# A helical minibinder for the ATP synthase epsilon chain

The binder covers a patch of β-strands and adjoining loops on the ATP synthase epsilon chain of Hydrogenovibrio crunogenus. Leucine and valine side chains make the middle of this patch hydrophobic, while polar and acidic residues line its rim. The 63-residue minibinder meets it with two helices and an N-terminal loop.

Target sequence: MAVSMQVDIVSAEGSLFSGKADMVFAQAADGEVGILPKHTQLLTQLKPGQVRVVSGDEEDSFFINSGVLEVQPSVVTILADTAIRAEDLDQAAAEEAKRRAEDAMEQAKSDTDIARAQIELAEAVAQIQTITKLRDRLHKTGLS

Starting binder: DRYFGMSKEEMFELLKRYYKRFYKRLKKDKKAMKEVKKIFKRMAKILGKDYEKEFEKFIKSIQ

Predicted structure:
Amino acid sequence: MAVSMQVDIVSAEGSLFSGKADMVFAQAADGEVGILPKHTQLLTQLKPGQVRVVSGDEEDSFFINSGVLEVQPSVVTILADTAIRAEDLDQAAAEEAKRRAEDAMEQAKSDTDIARAQIELAEAVAQIQTITKLRDRLHKTGLS
Amino acid sequence: DRYFGMSKEEMFELLKRYYKRFYKRLKKDKKAMKEVKKIFKRMAKILGKDYEKEFEKFIKSIQ
């Protein structure tokens, strides 16, 4: 009975997700956007962050390092440079990347080096947050 | 309502950058590139018919 939409998450390495959903949440450059079926056309940039695809009681979570969100009334498409399922993220690697980005920012000699380090830091922090949110969700449900 | 402050010109330049990345990685996979071109052209069409036409010219210029 619930209206649904088709969701596709595609990276240059192939399709990561294709399925029906009731809601999609993504991190646009100026804040989180929530998409429901029959939403009007939208095209916007995504910053590093979590994408959540919700269908009933089911939720799939992904990390997107950068991308574009396309919304049509019955289809949502996410084009990502890289996309990884949240459960496939490596927390130790993300924490190490965060340390490296922090060190690079501390050692930076130019505005270009600072900007590069800030991008790397934002990506690492977003990965850690995506992992943390997944763990919090699984802990609260206890049944998975 | 959320405010998404990106101009059409800024989005068009972003789409061109993403297309180059996809092309670099997928140029030898003709089936995947066919689907990727459809997606990018559809996105450019949201910006307008002038942007869609310019994106088609852009695709040809790098192939």
């Amino acid at each position: 009975m619930a209206v649904s939409m088709q969701v596709d998450i595609v990276s240059a390495e192939g399709s990561l997700f294709s399925g029906k959903a009731d809601m999609v949440f993504a991190q646009a450059a100026d804040g989180e956007v929530g998409i429901l079926p029959k939403h009007t056309q939208l095209l916007t940039q995504l910053k590093p962050g979590q994408v959540r695809v919700v269908s009933g009681d089911e939720e799939d979570s992904f990390f997107i390092n950068s991308g574009v969100l396309e919304v049509q009334p019955s289809v949502v498409t996410i084009l990502a440079d890289t996309a990884i399922r949240a459960e496939d993220l490596d927390q130790a690697a993300a924490e190490e990347a965060k340390r490296r980005a922090e060190d690079a920012m501390e050692q930076a000699k130019s505005d270009t080096d600072i900007a590069r380090a800030q991008i790397e830091l934002a990506e690492a922090v977003a990965q850690i947050q995506t992992i943390t949110k997944l763990r919090d969700r699984l802990h609260k449900t206890g049944l998975s | 309502d959320r405010y998404f402050g990106m101009s059409k010109e800024e989005m068009f330049e972003l789409l061109k950058r993403y297309y180059k990345r996809f092309y670099k990685r997928l140029k030898k996979d003709k089936k995947a590139m066919k689907e990727v071109k459809k997606i990018f052209k559809r996105m450019a069409k949201i910006l307008g018919k002038d942007y869609e036409k310019e994106f088609e010219k852009f695709i040809k210029s790098i192939q």

All structures and outcomes here are computed predictions, not measurements. Each candidate makes substitutions in the baseline, the best binder so far, and they carry forward only if it comes out ahead. Substitutions always refer to the binder, and target residues are labelled as such.

## Phe4Asn + Tyr18Ile + Arg25Trp

Phe4, in the loop, rests against target Ala28, Asp30, Val33 and Leu42. On helix 1, Tyr18 hydrogen-bonds to target Ser66 and Gly67, and Arg25 forms a salt bridge with target Asp81. The candidate comes out far behind in the prediction. It has no reliable placement on the target, perhaps because aromatic packing and polar bonds are disturbed together.

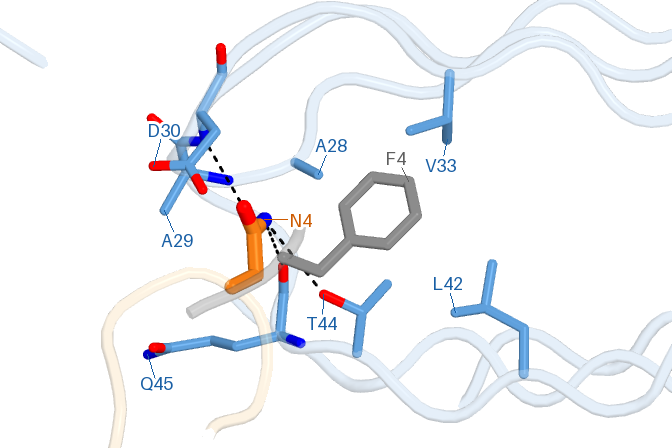
Phe4Asn near target Ala28, Asp30, Val33 and Leu42, with the old side chain gray, the new one orange and target residues blue. The close-ups each come from a single predicted structure, whose polar contacts are dashed; some don't hold up in repeat predictions, and the text doesn't count them.

## Leu14Ser + Arg25His

Leu14, on helix 1, touches target Gln45 and Val68, while Arg25 reaches target Ala12 and Asp81. The result is a predicted loss. Ser14 hydrogen-bonds to target Gln45, and His25 keeps only the alanine contact. The new bond may not repay the lost hydrophobic surface and salt bridge.

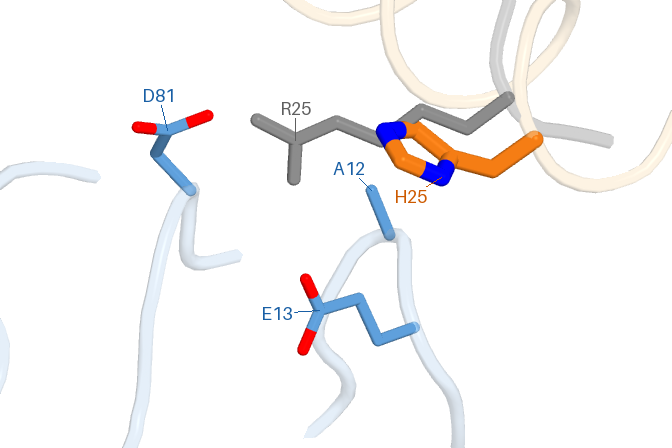
Arg25His beside target Ala12, Glu13 and Asp81.

## Tyr3His + Met43Ile

Tyr3, in the loop, has no stable contact, whereas Met43, on helix 2, lies across target Leu43, Val68, Glu70 and Leu79. A large predicted loss follows, with no dependable pose. The methionine substitution is the likelier cause, since a shorter, branched side chain may not span the middle of the patch.

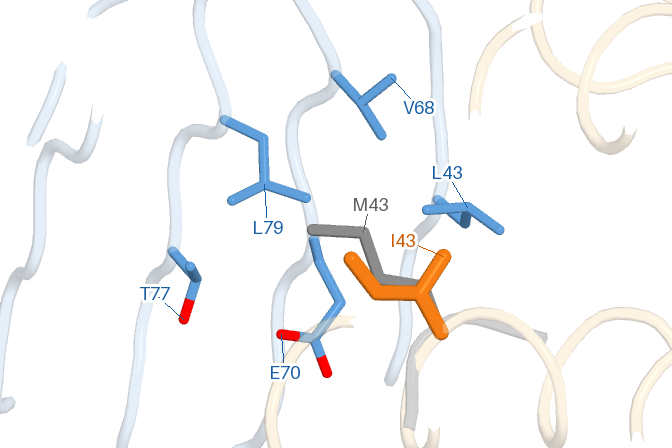
Met43Ile among target Leu43, Val68, Glu70 and Leu79.

## Tyr18Ser + Leu47Trp

Tyr18 covers target Ser66, Gly67 and Val68, and Leu47, on helix 2, leans on target Leu43. This pair falls far behind in the prediction, and its position on the target is uncertain. Serine may leave a gap, tryptophan may crowd its neighbours, or both.

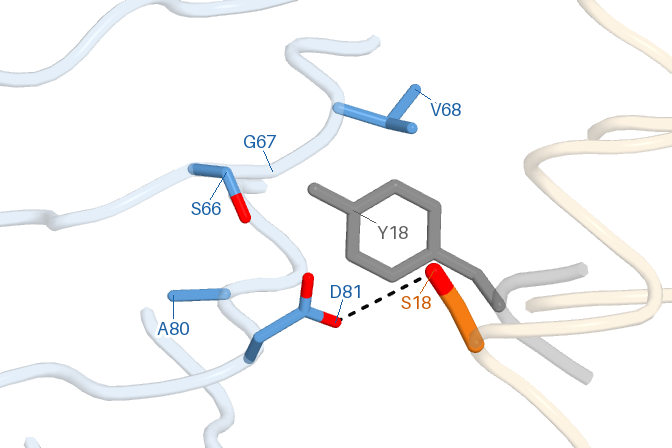
Tyr18Ser near target Ser66, Gly67 and Val68.

## Phe22Leu + Ile46Arg

Phe22, on helix 1, sits against target Ser11, Ala12 and Leu79. Ile46, on helix 2, meets target Gln41 and Glu70. The predicted loss is large, and no trustworthy complex emerges. A long, charged arginine may fit poorly beside the hydrophobic centre, though its effect is not isolated.

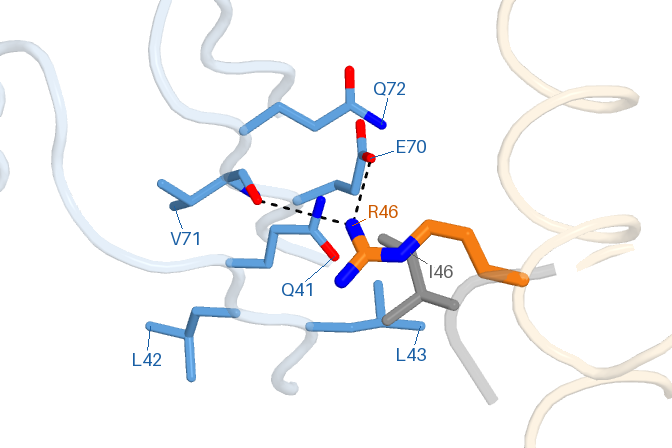
Ile46Arg near target Gln41, Leu43 and Glu70.

## Phe22Trp + Arg42Asn

Phe22 contacts target Ser11, Ala12 and Leu79. Arg42, on helix 2, makes a salt bridge to target Glu70 and a hydrogen bond to target Thr77. The prediction puts this candidate far behind, without settling on a pose. Asparagine lacks arginine's charge and reach, and the larger tryptophan ring may also be hard to accommodate.

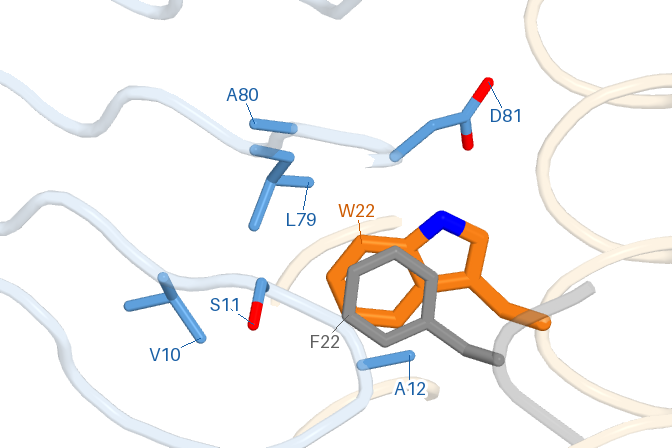
Phe22Trp beside target Val10, Ser11, Ala12 and Leu79.

## Ile39Val + Leu47Lys

These helix 2 residues each touch a central leucine: Ile39 meets target Leu79, and Leu47 meets target Leu43. The outcome is a large predicted loss, and the new contacts cannot be read reliably. Valine trims the packing surface, while lysine probably brings a charge against a nonpolar partner.

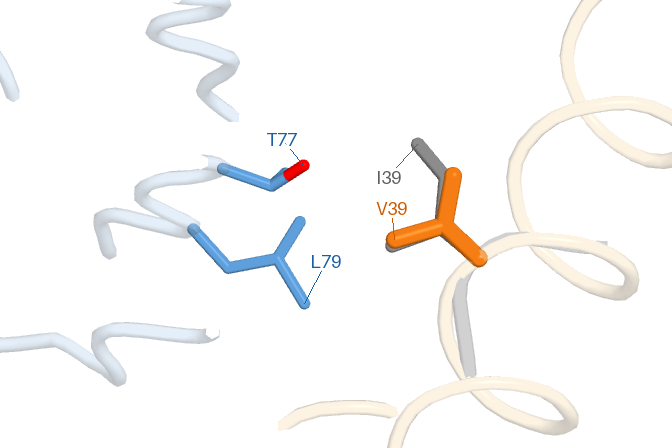
Ile39Val, laid onto the baseline's pose, with target Thr77 and Leu79.

## Met6Glu + Ile39Ser + Ile46Val

Met6, in the loop, touches target Gln45. Ile39 rests on target Leu79, and Ile46 on target Gln41 and Glu70. Together the substitutions come out far behind in the prediction, with no credible placement. All three remove nonpolar surface, which may leave too little to seat the binder.

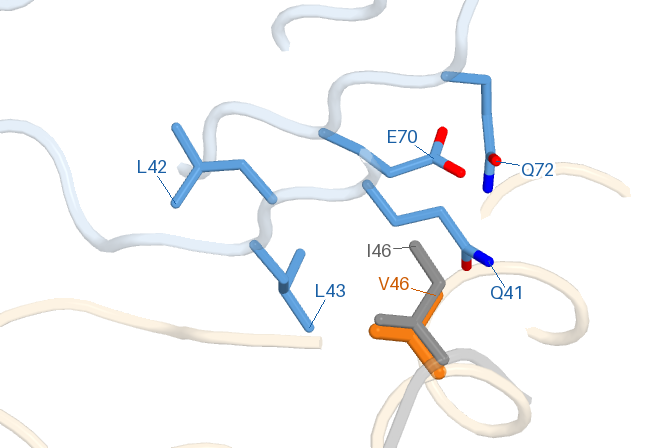
Ile46Val near target Gln41, Leu43 and Glu70.

## Tyr18Thr + Phe40Ala

Tyr18 lies along target Ser66 to Val68, and Phe40, on helix 2, meets target Leu79. Shrinking both brings a large predicted loss. Thr18 only grazes target Val68 and Leu79, and Ala40 hardly reaches the latter. Binder Leu15 loses target Val68, and Arg25 trades target Asp81 for Glu13. The hydrophobic centre appears poorly covered.

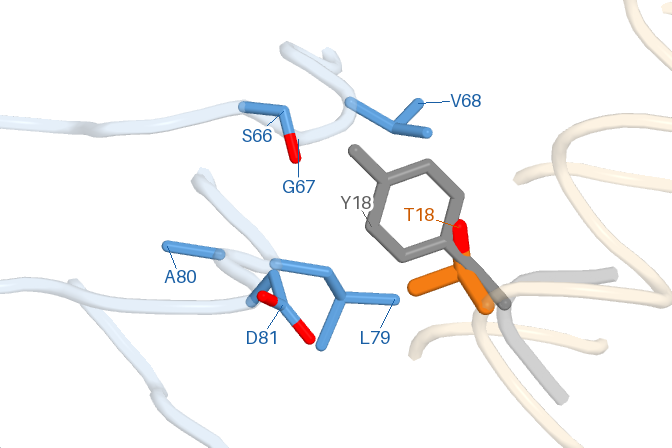
Tyr18Thr with target Ser66, Gly67, Val68 and Leu79.

## Met6Tyr + Tyr18Lys + Arg25Gly

Met6 touches target Gln45, Tyr18 bonds to target Ser66 and Gly67, and Arg25 pairs with target Asp81. The candidate comes out about level in the prediction, so the starting design remains the baseline.

Lys18 keeps the packing along target Ser66 to Val68 and the serine hydrogen bond, and it takes over the salt bridge to target Asp81. Tyr6 hydrogen-bonds to target Gln45 and reaches target Ala29, while Gly25 makes almost no contact. Supplying the positive charge from another position may offset the missing arginine.

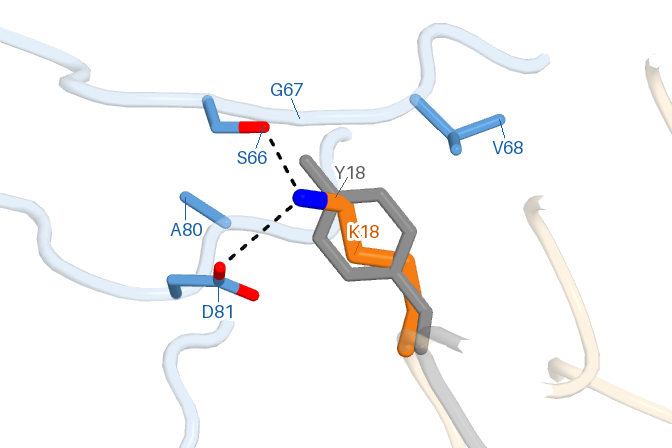
Tyr18Lys near target Ser66, Gly67, Val68 and Asp81.

## Phe4Trp + Tyr18Thr

Phe4 nestles against target Ala28, Asp30, Val33 and Leu42, and Tyr18 against target Ser66 to Val68. The prediction shows a large loss and no reliable pose. Threonine may be too short to fill tyrosine's place, as in its earlier appearance, although the bulkier loop residue could contribute.

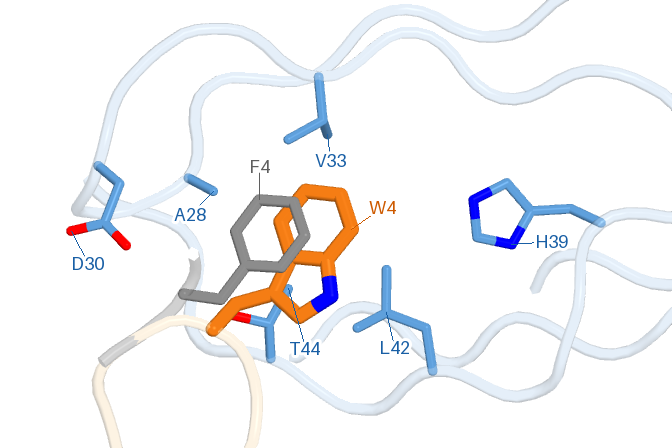
Phe4Trp among target Ala28, Asp30, Val33 and Leu42.

## Tyr3His + Leu14Val

Tyr3 has no lasting contact, and Leu14 touches target Gln45 and Val68. This candidate comes out ahead in the prediction and becomes the baseline.

His3 also lacks a steady partner, and Val14 retains only target Gln45. The additions lie elsewhere on helix 1: Met11 reaches target Val68, Leu15 reaches target Leu43, and Arg25 gains a salt bridge to target Glu13. A smaller, still nonpolar residue at position 14 may let the helix settle differently. The tolerance of His3 also points to Met43Ile as the cause of their earlier joint loss.

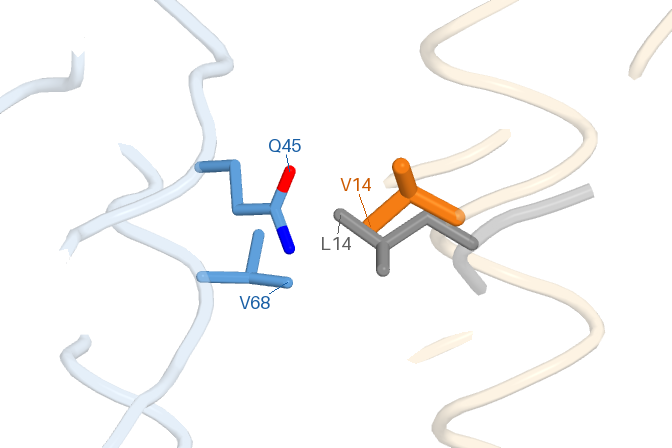
Leu14Val beside target Gln45 and Val68.

## Met6Gln + Glu35Arg

In this baseline, Met6 only brushes target Gln45, and Glu35, on helix 2, has no stable contact. The pair gives a predicted gain, and both substitutions carry forward.

Gln6 has no steady partner here, and Arg35 just skims target Asp8, Val10 and Ser15, so direct contacts explain little. Replacing a negative charge with a positive one near the acidic rim may improve the electrostatic match.

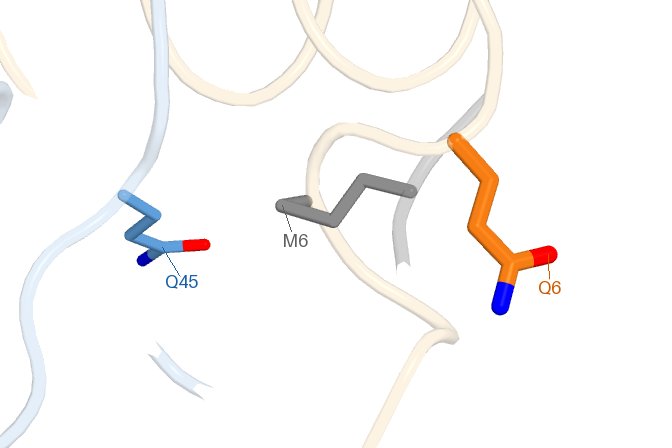
Met6Gln near target Gln45.

## Val14His + Met43Leu

Val14 rests on target Gln45, and Met43 spans target Leu43, Val68, Glu70 and Leu79. The candidate lands far behind in the prediction.

His14 adds a hydrogen bond to target Gln45, but the new leucine reaches only target Glu70 and Leu79. Binder Leu15 also loses target Leu43 and Val68. Methionine's long, flexible chain probably suits this spot better than a branched one, though histidine may also displace helix 1.

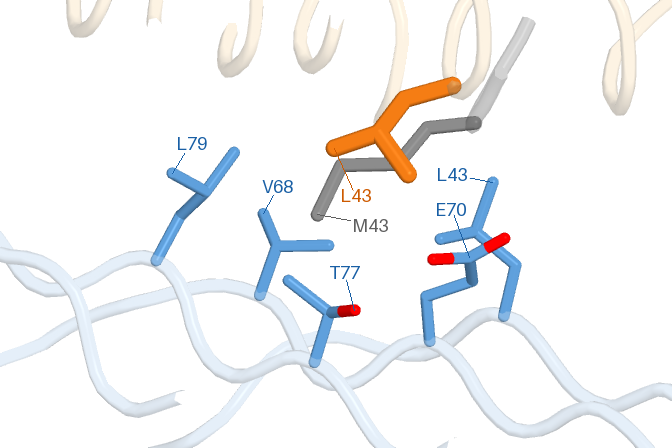
Binder Met43Leu among target Leu43, Val68, Glu70 and Leu79.

## Tyr18Leu + Arg21Lys + Ala32Leu

Tyr18 hydrogen-bonds to target Ser66 and Gly67 and also touches target Val68 and Asp81. Arg21, on helix 1, pairs with that aspartate, while Ala32, on helix 2, has no regular contact. The prediction puts the candidate ahead, and all three substitutions join the baseline.

Leu18 now lies against target Leu79 and Asp81, Lys21 keeps the salt bridge and adds packing, and Leu32 reaches target Gly14. Binder Met11, Phe22 and Leu26 each extend their contacts too. Broader packing may outweigh the lost hydrogen bonds, but no single substitution can take the credit.

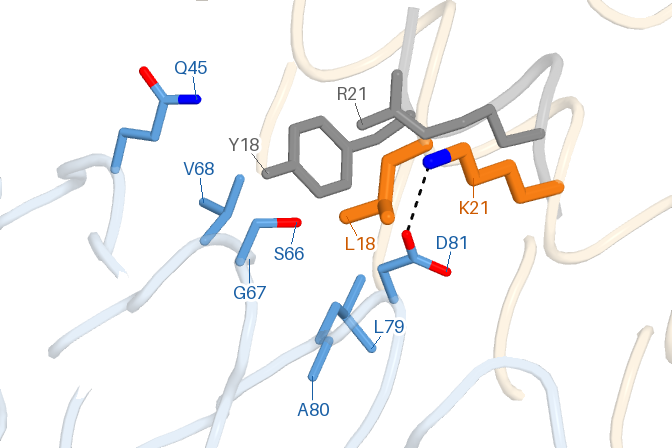
Tyr18Leu and Arg21Lys with target Ser66, Gly67, Leu79 and Asp81.

## Arg2Val + Gly5Ser + Arg25Lys

Loop residues Arg2 and Gly5 have no steady contacts. Arg25 touches target Ala12 and forms a salt bridge with target Glu13. These substitutions produce a predicted loss.

Val2 meets target Gln41 and Leu42, Ser5 bonds to the backbone of target Gln45, and Lys25 preserves arginine's contacts. However, Gln6 and Val14 stop packing against target Gln45, and Leu18 moves from target Leu79 to Gly67. The loop's new contacts may come at the expense of helix 1.

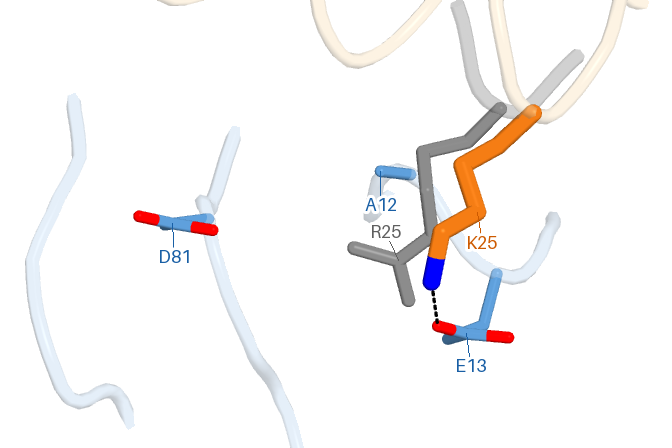
Arg25Lys beside target Ala12, Glu13 and Asp81.

## Gln6Met + Ile46Leu

In the current baseline, Gln6 hydrogen-bonds to target Gln45, and Ile46 touches target Gln41, Leu43 and Glu70. The prediction is essentially unchanged, and the baseline stays. Met6 lies against target Gln45 without the bond, and Leu46 keeps only target Glu70. Both positions seem to tolerate these similarly sized replacements.

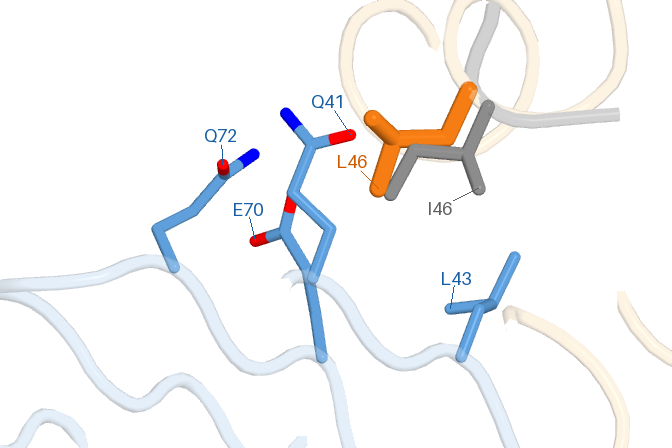
Ile46Leu near target Gln41, Leu43 and Glu70.

## Phe22Leu + Arg25Lys

Phe22 now covers target Val10, Ser11, Ala12, Leu79 and Ala80, while Arg25 engages target Ala12 and Glu13. The candidate roughly ties in the prediction and is not kept.

Leu22 retains target Ser11 and Ala12, and Lys25 keeps the alanine but no salt bridge. Neither the ring nor that bridge appears essential in this baseline, which casts more suspicion on Ile46Arg in the earlier Phe22Leu candidate.

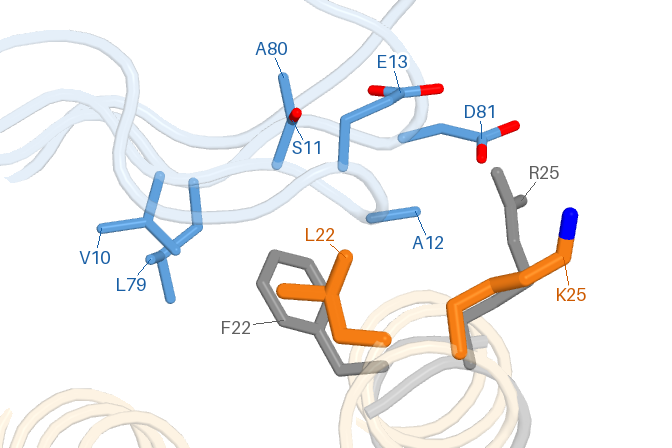
Phe22Leu and Arg25Lys with target Ser11, Ala12, Glu13 and Leu79.

## Phe22Ser + Leu26Asp

Phe22 stretches from target Val10, Ser11 and Ala12 to target Leu79 and Ala80. One helical turn along, Leu26 rests on target Ala12 and Glu13. The predicted loss is large, with no dependable pose. Both substitutions strip away hydrophobic surface, and aspartate may also be repelled by target Glu13.

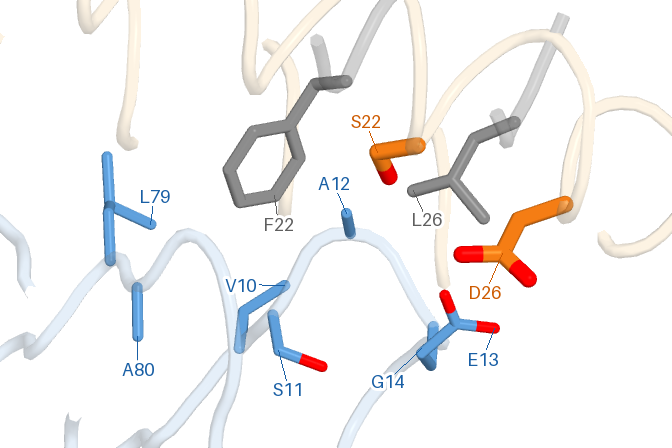
Phe22Ser and Leu26Asp near target Val10, Ala12, Glu13 and Leu79.

## The resulting design

The best design overall is the baseline set by Tyr18Leu + Arg21Lys + Ala32Leu, which also carries Tyr3His + Leu14Val and Met6Gln + Glu35Arg. It comes out far ahead of the start in the prediction, with a confidently modelled interface.

Final binder: DRHFGQSKEEMFEVLKRLYKKFYKRLKKDKKLMKRVKKIFKRMAKILGKDYEKEFEKFIKSIQ

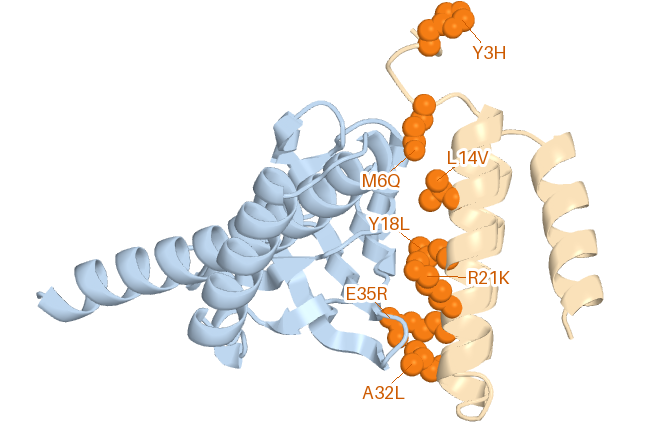
The final complex, with the target pale blue, the binder pale orange and side chains that differ from the start as orange spheres.

## What this target wants from a binder

The predictions favor hydrophobic cover over target Leu43, Val68 and Leu79. Helix 1 supplies it through Met11, Leu15, Leu18 and Phe22, and helix 2 through Ile39, Phe40, Met43, Ile46 and Leu47. Binder position 43 appears to need methionine's reach. Position 14 does well with a small nonpolar residue, and positions 22 and 46 accept leucine. Position 18 accommodates leucine, tyrosine or lysine, depending on the accompanying residues.

Around the rim, the predictions favor positive side chains opposite the target's acids. In the final model, binder Lys21, Arg25, Arg35 and Arg42 pair with target Asp81, Glu13, Asp8 and Glu70, respectively, although the bridge from position 25 seems dispensable. Binder Leu26 and Leu32 extend the packing over target Ala12 to Gly14, and Gln6 bonds to target Gln45.

Because substitutions always come in groups here, the things to avoid are inferences. Predicted losses accompany short or β-branched residues at binder position 18, branched ones at 43, replacement of Phe4 or Arg42, and small or charged replacements at 22, 26, 39, 40, 46 and 47. The predictions also disfavor gaining a peripheral hydrogen bond or loop contact at the cost of packing over the hydrophobic centre.